Changes to a nanobody against a halobacterial kinase

The target was an adenylylsulfate kinase-like kinase from Halobacteria.

Target sequence: MILVICGPPGAGKTTIATALADRLAARGEAVSLHHSDAFSSRTYEQLSNRARADPTDELTIVDGTFYKRHWQTQFRTLEDVRFVHVTASLETCLERNRTRAAPINEQGVHVVYREFAEPDAALEIDTDDCAVETAVDRIEDALEAWGWLADDA

Starting nanobody, numbered sequentially along the chain: QVQLQESGGGLVQAGGSLRLTCALSERDDDISALGWFRQPPGKEREFVASLLLSGGSTHYTDSVKGRFTISRDNAENTLYLQMNSLKTEDTAVYYCAAWEEVPPDLAERAGYWGQGTQVTVSS

Predicted complex (target, then binder):
């Protein structure tokens, strides 16, 4: 089961992905988490290979922009893939980028935001209006609704 | 997989000009940006300029603004760095670089590098 958390730089996708993985591990779930920023070349090929190598009966979380259509298509060839689209206003993305430990070039934030291919996501989260804890709650509820996570009793 | 090859380095007098060329071996739809770094003698590699393939936006380090111009020939699959009004401080090995994701100014995020070409500016 592969959950892709995608969105523009500065939208909060890595924070949400990490918080989700930590919460599920605390529940006793077996979870793998892969980040696109662990790679600098052949990034989406390597992400795909790692996701494919994980146990199919466990949850794999993948964190990356996925803003190009062919990156999204590459992952949709895998079995049991669903996308969560994490976004915020352009202004918020720029502000958060400036305060990151490793900011990217601001023209790059503009390009990714403007040219983001529609991911046909199963869940959309706007972090302008949503705290990290609430975003993780919504993803957990979606995982339960999809049968990828057992319900809380 | 794209390969990068620099050329056009050499010895030039202060106030002179050089044009660096970076040939890309193939088009790669995963590449989002191209750029130039330089490594002065005894110093760390530093950012010089970048160009975003979408829209053609450029960014320069402050010390080269107004003197250096990054540009691309899409038909020839070639990146250029025009260096004018050269100073002895511009002496360095110059590297072409490419990023798959949108580039920071940080070298560690570039996934593809050329071999480097030496530029030496004499007074």
């Amino acid at each position: 089961m592969i959950l892709v958390i995608c969105g523009p730089p500065g939208a909060g996708k890595t924070t949400i992905a990490t918080a989700l993985a930590d919460r599920l591990a605390a529940r006793g779930e077996a979870v793998s988490l892969h980040h696109s920023d662990a790679f600098s070349s052949r990034t989406y090929e390597q992400l795909s290979n790692r996701a494919r190598a994980d146990p199919t009966d466990e949850l794999t979380i993948v964190d990356g922009t996925f803003y190009k259509r062919h990156w999204q298509t590459q992952f949709r060839t895998l079995e049991d893939v669903r996308f969560v689209h994490v976004t915020a206003s352009l202004e918020t993305c720029l502000e958060r980028n400036r305060t990151r430990a490793a900011p990217i070039n601001e023209q790059g934030v503009h390009v990714v935001y403007r040219e983001f291919a529609e991911p046909d996501a199963a869940l959309e989260i706007d972090t302008d209006d949503c705290a990290v804890e609430t975003a993780v709650d919504r993803i957990e509820d979606a995982l339960e609704a999809w049968g990828w996570l057992a319900d809380d009793a | 997989q794209v390969q990068l090859q620099e050329s056009g380095g050499g010895l030039v007098q202060a106030g002179g000009s050089l044009r660096l060329t970076c040939a890309l071996s193939e088009r790669d739809d995963d590449i989002s940006a191209l750029g130039w770094f330089r490594q002065p003698p005894g110093k760390e590699r530093e950012f010089v300029a970048s160009l975003l393939l979408s829209g053609g936006s450029t960014h320069y380090t402050d010390s080269v603004k107004g003197r250096f111009t990054i540009s691309r020939d899409n038909a020839e699959n070639t990146l250029y760095l025009q260096m004018n009004s050269l100073k002895t401080e511009d002496t360095a090995v110059y590297y072409c670089a490419a990023w798959e994701e949108v580039p920071p100014d940080l070298a560690e995020r570039a996934g593809y590098w050329g071999q480097g070409t030496q530029v030496t500016v004499s007074s």

All structures and effects described here came from a structure prediction model, not from measurement, and may not reflect real binding.

If the binder's Glu100→Leu change were made in CDR3, binding would probably be severely compromised. The glutamate had rested against target Ser41 and Arg42, hydrogen bonding to Thr43 and to the backbone of Arg42 and Thr43. A leucine side chain cannot form such bonds, which may be why the mutant could not be placed reliably on the target. The starting design remained the incumbent.

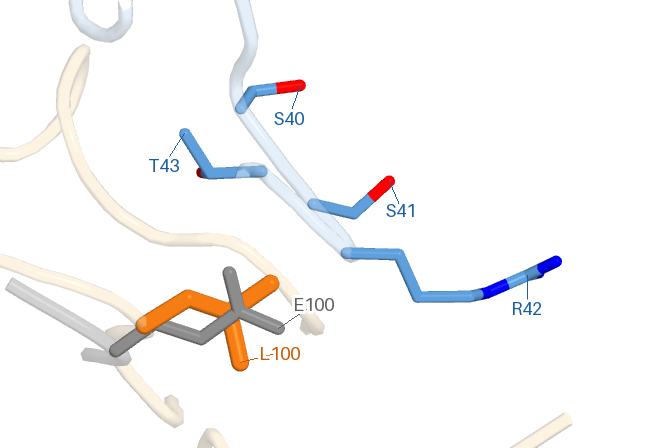
Glu100→Leu beside target Ser40, Ser41, Arg42 and Thr43, with the old side chain in gray, the new one in orange and target residues in blue. Dashes in these pictures mark polar contacts in a single prediction; the text follows the consensus of the predictions, so the two can differ.

Asp30→Glu, in the binder's CDR1, weakened predicted binding. The aspartate had hydrogen bonded to His70 and Trp71 on a target helix, whereas glutamate only leaned on His70. Binder Pro104 also lost its packing against target Ile104. Since the charge was the same, the extra methylene probably carried the carboxylate past its partners.

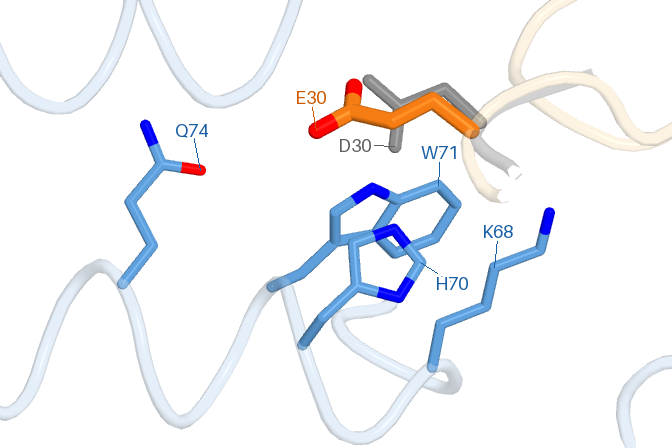
Asp30→Glu with target Lys68, His70, Trp71 and Gln74.

With Gly111→Gln in CDR3, binding was expected to fall far below the incumbent's. The glycine had just grazed target Ser40 and Ser41, and the mutant yielded no dependable complex. There may have been no room for a side chain, or the binder's loop may have needed a backbone shape that glycine adopts most easily.

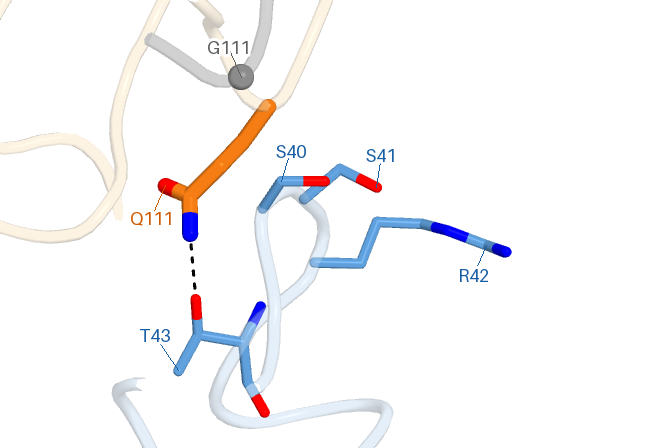
Gly111→Gln with target Ser40, Ser41, Arg42 and Thr43.

The mutant combining Asp29→Glu and Asp30→Met in CDR1 with Ser57→Gly in CDR2 was predicted to bind much less strongly than the incumbent. Originally, binder Asp29 had made a backbone hydrogen bond to target Lys68, Asp30 had held target His70 and Trp71, and Ser57 had lain against target Gln107. The mutant's placement was uncertain. Losing the carboxylate at 30 was a plausible cause, but the changes could not be separated.

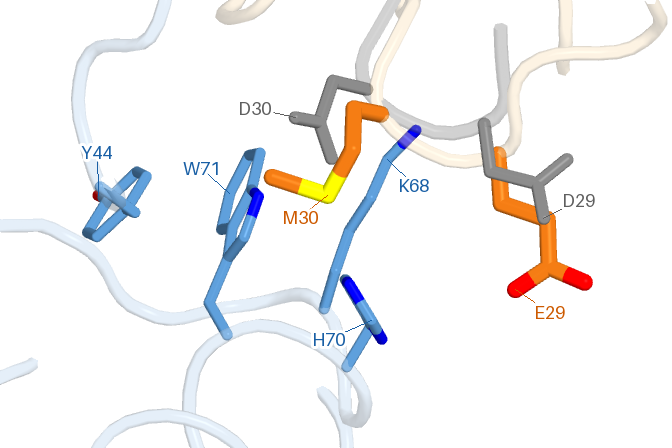
Asp30→Met and Asp29→Glu with target Tyr44, Lys68, His70 and Trp71.

If Glu100→Asp, Glu101→Gly and Val102→Ile were made together in CDR3, binding would probably suffer. Binder Asp100 kept the hydrogen bonds but no longer packed against target Arg42. Gly101 gave up the glutamate's hydrogen bonds to target Tyr44 and Thr65 and its packing on Tyr44 and Trp71. Ile102 still met target Ile104 and Val112, but not Gly108. The backbone bond from binder Ile31 to target Lys68 also went, as did the contact of binder Pro104 with target Ile104. No single change could be blamed.

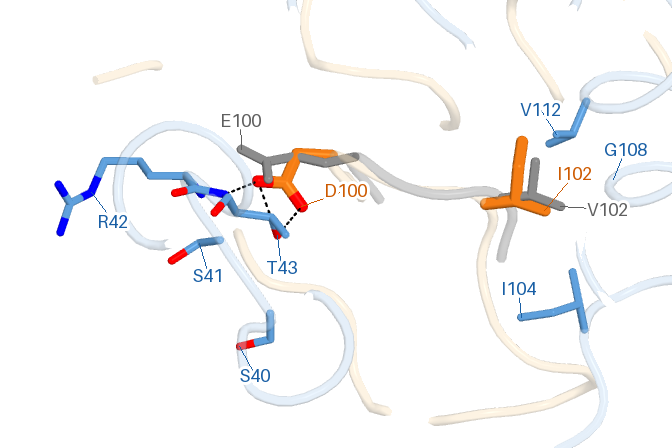
Glu100→Asp and Val102→Ile with target Ser40 to Thr43, Ile104, Gly108 and Val112.

Glu100→Gln alone sharply weakened modelled binding. Glutamine reproduced the glutamate's contacts with target Ser41, Arg42 and Thr43, and only the packing of binder Pro104 on target Ile104 disappeared, so the contacts did not explain so large a drop. The negative charge may have mattered beside target Arg42. That would fit both neutral replacements faring worse than the mutant containing aspartate.

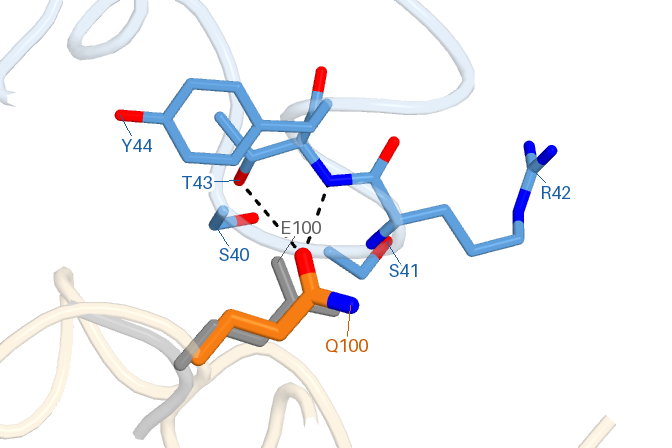
Glu100→Gln with target Ser40, Ser41, Arg42, Thr43 and Tyr44.

With Ile31→Val in CDR1 and Ser50→Gly and Ser54→Met in CDR2, binding was expected to decrease steeply. Binder Ile31 had bonded to target Lys68 through its backbone, and Ser50 had made no lasting contact. Ser54 had sat against target Val111 and hydrogen bonded to Glu115, a role poorly suited to methionine. The model found no convincing arrangement for the mutant, leaving the responsible change unknown.

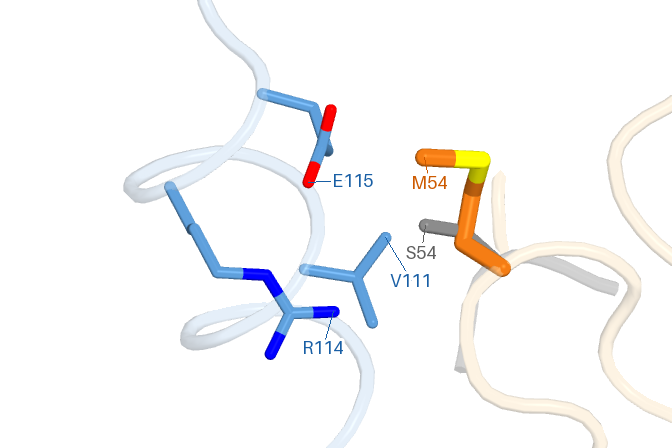
Ser54→Met with target Val111, Arg114 and Glu115.

The Tyr112→Asp mutant, altered at the end of CDR3, bound far less strongly than the incumbent in the prediction. The tyrosine had packed against target Ser41, which aspartate hardly reached. A broad ring apparently covered this loop better than a short, charged group, and it may also have supported CDR3 itself.

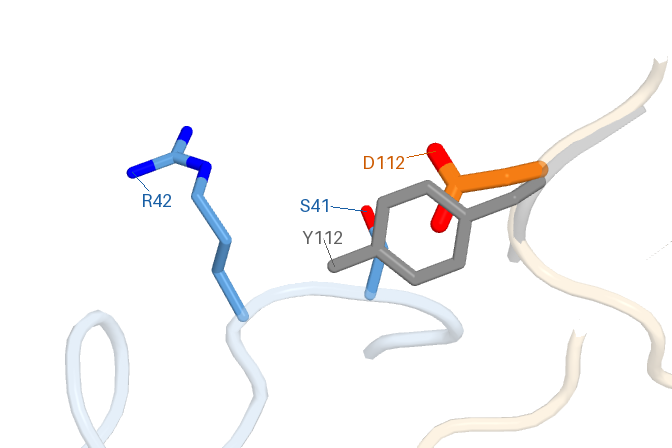
Tyr112→Asp with target Ser41 and Arg42.

If Thr58→Pro were made in CDR2, binding would probably be about the same. Neither residue made lasting contact with the target. Nearby, binder Ser57 traded packing on target Gln107 for a backbone hydrogen bond to it, and binder Leu52 gained contact with target Val111. Binder Pro103 replaced Pro104 against target Ile104. These shifts seemed to cancel out, and the starting design stayed the incumbent.

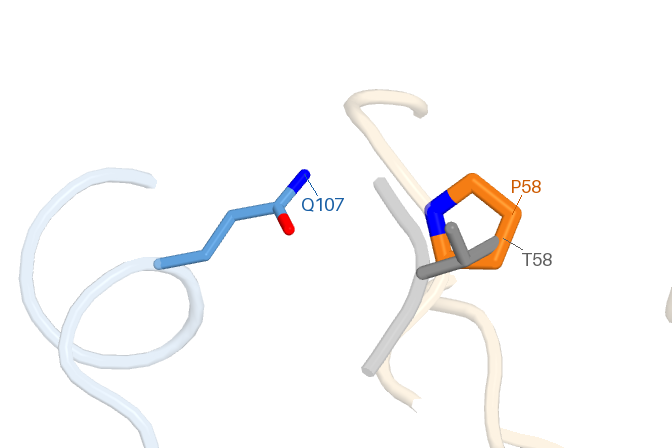
Thr58→Pro with target Gln107.

Pro103→Tyr, in the binder's CDR3, strengthened predicted binding. The proline had shared a backbone hydrogen bond with target Asn105, while the tyrosine instead packed against target Ile104. Binder Ser54 gained a hydrogen bond to target Arg114, and binder Arg109 a salt bridge to target Asp37. These gains, with the larger side chain covering a nonpolar spot, apparently outweighed the lost packing of binder Glu100 on target Arg42 and binder Pro104 on target Ile104. This mutant became the incumbent.

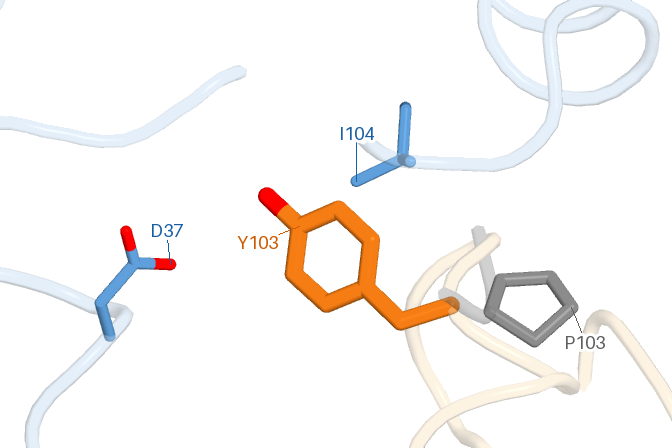
Pro103→Tyr with target Asp37 and Ile104.

With Gly111→Ser added in CDR3, binding was expected to drop far below the new incumbent's. Yet serine hydrogen bonded to the backbone of target Ser40 and packed on Ser41, both of which glycine had only brushed. Binder Asp30 also gained a backbone bond to target Lys68. The contacts therefore did not explain the result. As with glutamine, a side chain here may have strained the binder's loop.

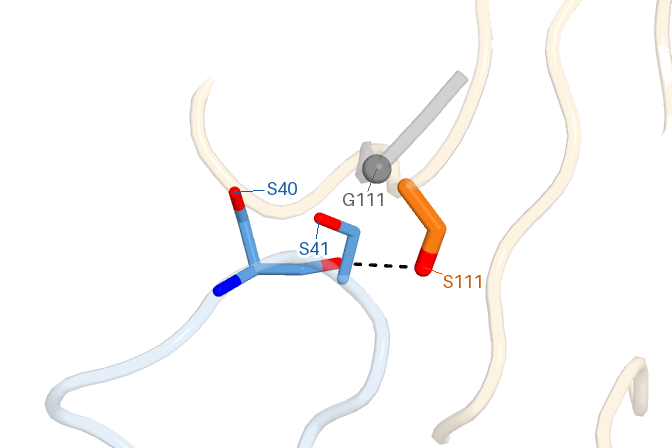
Gly111→Ser with target Ser40 and Ser41.

The mutant carrying Ile31→Val and Ser32→Asp in CDR1 and Ala110→Ser in CDR3 was computed to bind much more weakly than the incumbent. Binder Ile31 and Ala110 had been in only marginal contact with target Lys68 and Ser40, respectively, but Ser32 had hydrogen bonded to target Tyr67 and Lys68. No trustworthy complex emerged. Replacing that hydroxyl was a possible cause, although Ile31→Val had also appeared in an earlier mutant that could not be placed.

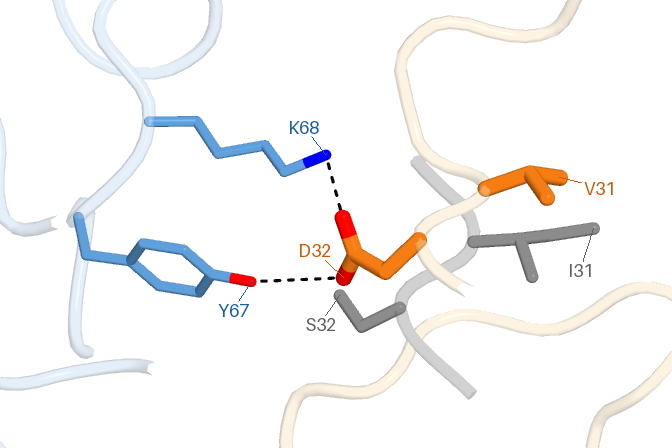
Ser32→Asp and Ile31→Val with target Tyr67 and Lys68.

If Val102→Pro were made in CDR3, binding would probably improve. Valine had packed on Gly108 and Val112 of a target helix, and proline reached Val111 as well. Binder Asp30 gained packing on target Trp71 and a backbone bond to Lys68, while binder Ser57 lost its packing on target Gln107 and binder Arg109 its salt bridge to target Asp37. The compact ring probably suited this nonpolar helix face and may have stiffened CDR3. The change was carried into the incumbent.

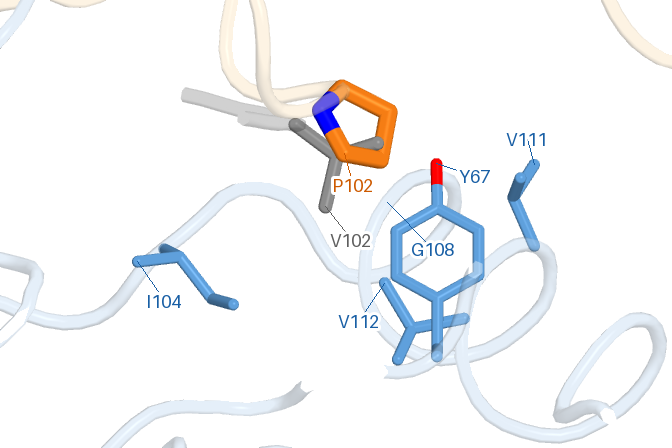
Val102→Pro with target Tyr67, Ile104, Gly108, Val111 and Val112.

Tyr103→Arg, in the binder's CDR3, left predicted binding essentially as it was. The tyrosine had by then lain against target Ile104 and Gly108. Arginine kept the Ile104 contact and formed a salt bridge with target Asp37, as did binder Arg109, while binder Asp30 lost its backbone bond to target Lys68. The charge pairing may only have offset the lost contacts and the cost of removing charged groups from water. The incumbent kept its tyrosine.

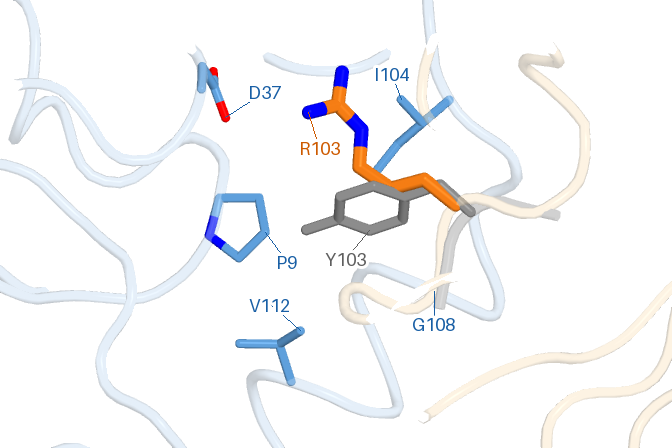
Tyr103→Arg with target Pro9, Asp37, Ile104, Gly108 and Val112.

With Asp29→Arg in CDR1 and Ala110→Asp and Gly111→Val in CDR3, binding was expected to decrease greatly. Binder Asp29 had made its backbone bond to target Lys68, Ala110 had skimmed target Ser40, and Gly111 had skimmed Ser40 and Ser41. The mutant could not be positioned with confidence. Judging from the single changes at 111, losing the glycine might have been enough, though an arginine near target Lys68 could also have been unfavorable.

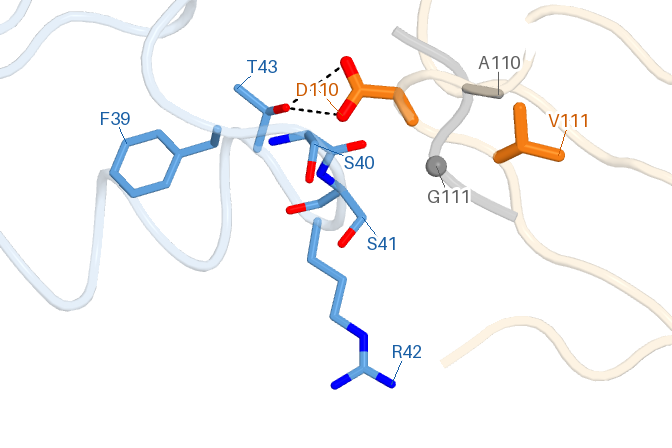
Ala110→Asp and Gly111→Val with target Phe39, Ser40, Ser41, Arg42 and Thr43.

The mutant with Ser57→Ile in CDR2 and Glu101→Leu and Pro104→Asp in CDR3 was predicted to bind more strongly than the incumbent. Binder Ile57 packed on target Gln107, which serine had come to touch only lightly. Binder Glu101 had retained only faint contact with target Ser36, Tyr44 and Thr65, whereas leucine settled against Trp71. Neither residue at binder position 104 made steady contact. Binder Leu106 gained packing on target Pro103, while binder Asp30 lost its backbone bond to target Lys68 and binder Ser54 its bond to target Arg114. Replacing underused polar groups with nonpolar packing probably helped, but no change was isolated. All three entered the incumbent.

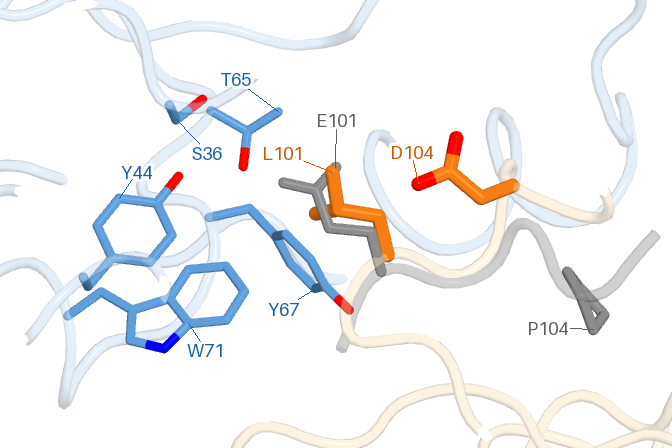
Glu101→Leu and Pro104→Asp with target Ser36, Tyr44, Thr65, Tyr67 and Trp71.

If Ala33→Asn were made in CDR1, binding would probably be compromised. Neither residue held a contact with the target, but binder Leu106 lost its packing against target Pro103. The larger, polar side chain may have disturbed CDR3 indirectly. The change was not kept.

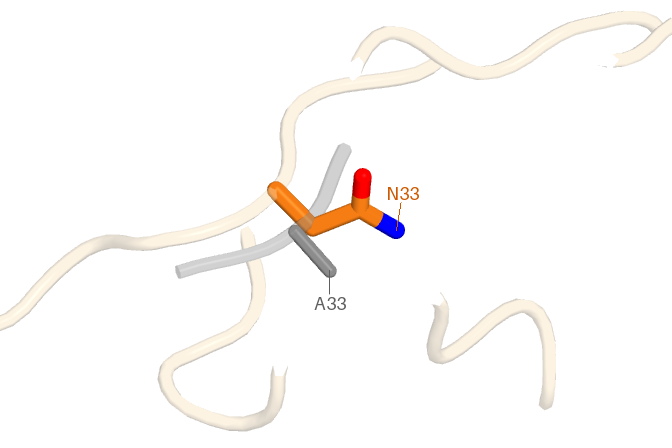
Ala33→Asn, with no target residue close enough to be drawn.

The best design overall carried Ser57→Ile, Glu101→Leu, Val102→Pro, Pro103→Tyr and Pro104→Asp. Its interface was modelled with confidence, and it was predicted to bind far better than the starting nanobody.

Final sequence: QVQLQESGGGLVQAGGSLRLTCALSERDDDISALGWFRQPPGKEREFVASLLLSGGITHYTDSVKGRFTISRDNAENTLYLQMNSLKTEDTAVYYCAAWELPYDDLAERAGYWGQGTQVTVSS

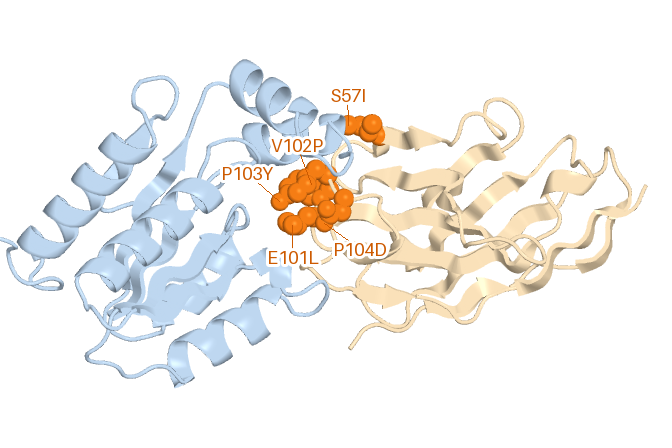
The final complex, with the target in pale blue, the binder in pale orange and side chains that differ from the start as orange spheres.

The predictions favored a binder with nonpolar packing in the middle of CDR3 and well-matched polar groups around it. In the final model, binder Pro102 fitted against target Tyr67, Gly108, Val111 and Val112. Binder Tyr103 covered target Pro9, Gly108 and Val112 and shared a backbone hydrogen bond with Asn105, though arginine had served about equally well there. Binder Leu101 on target Trp71 and binder Ile57 on target Gln107 added packing, but were favored only as part of a combined change.

Along the target's Ser40 to Thr43 stretch, the predictions favored an acidic glutamate at binder position 100, glycine at 111 and the tyrosine ring at 112. In CDR1 they favored the short Asp30 against target His70 and Trp71, and a small alanine at 33. Binder Ser32, bonded to target Tyr67 and Lys68, and binder Ser54, bonded to target Glu115, seemed worth keeping, though neither was changed alone. They disfavored neutralizing binder position 100, lengthening 30, putting aspartate at 112 or adding a side chain at 111, even one that made new contacts.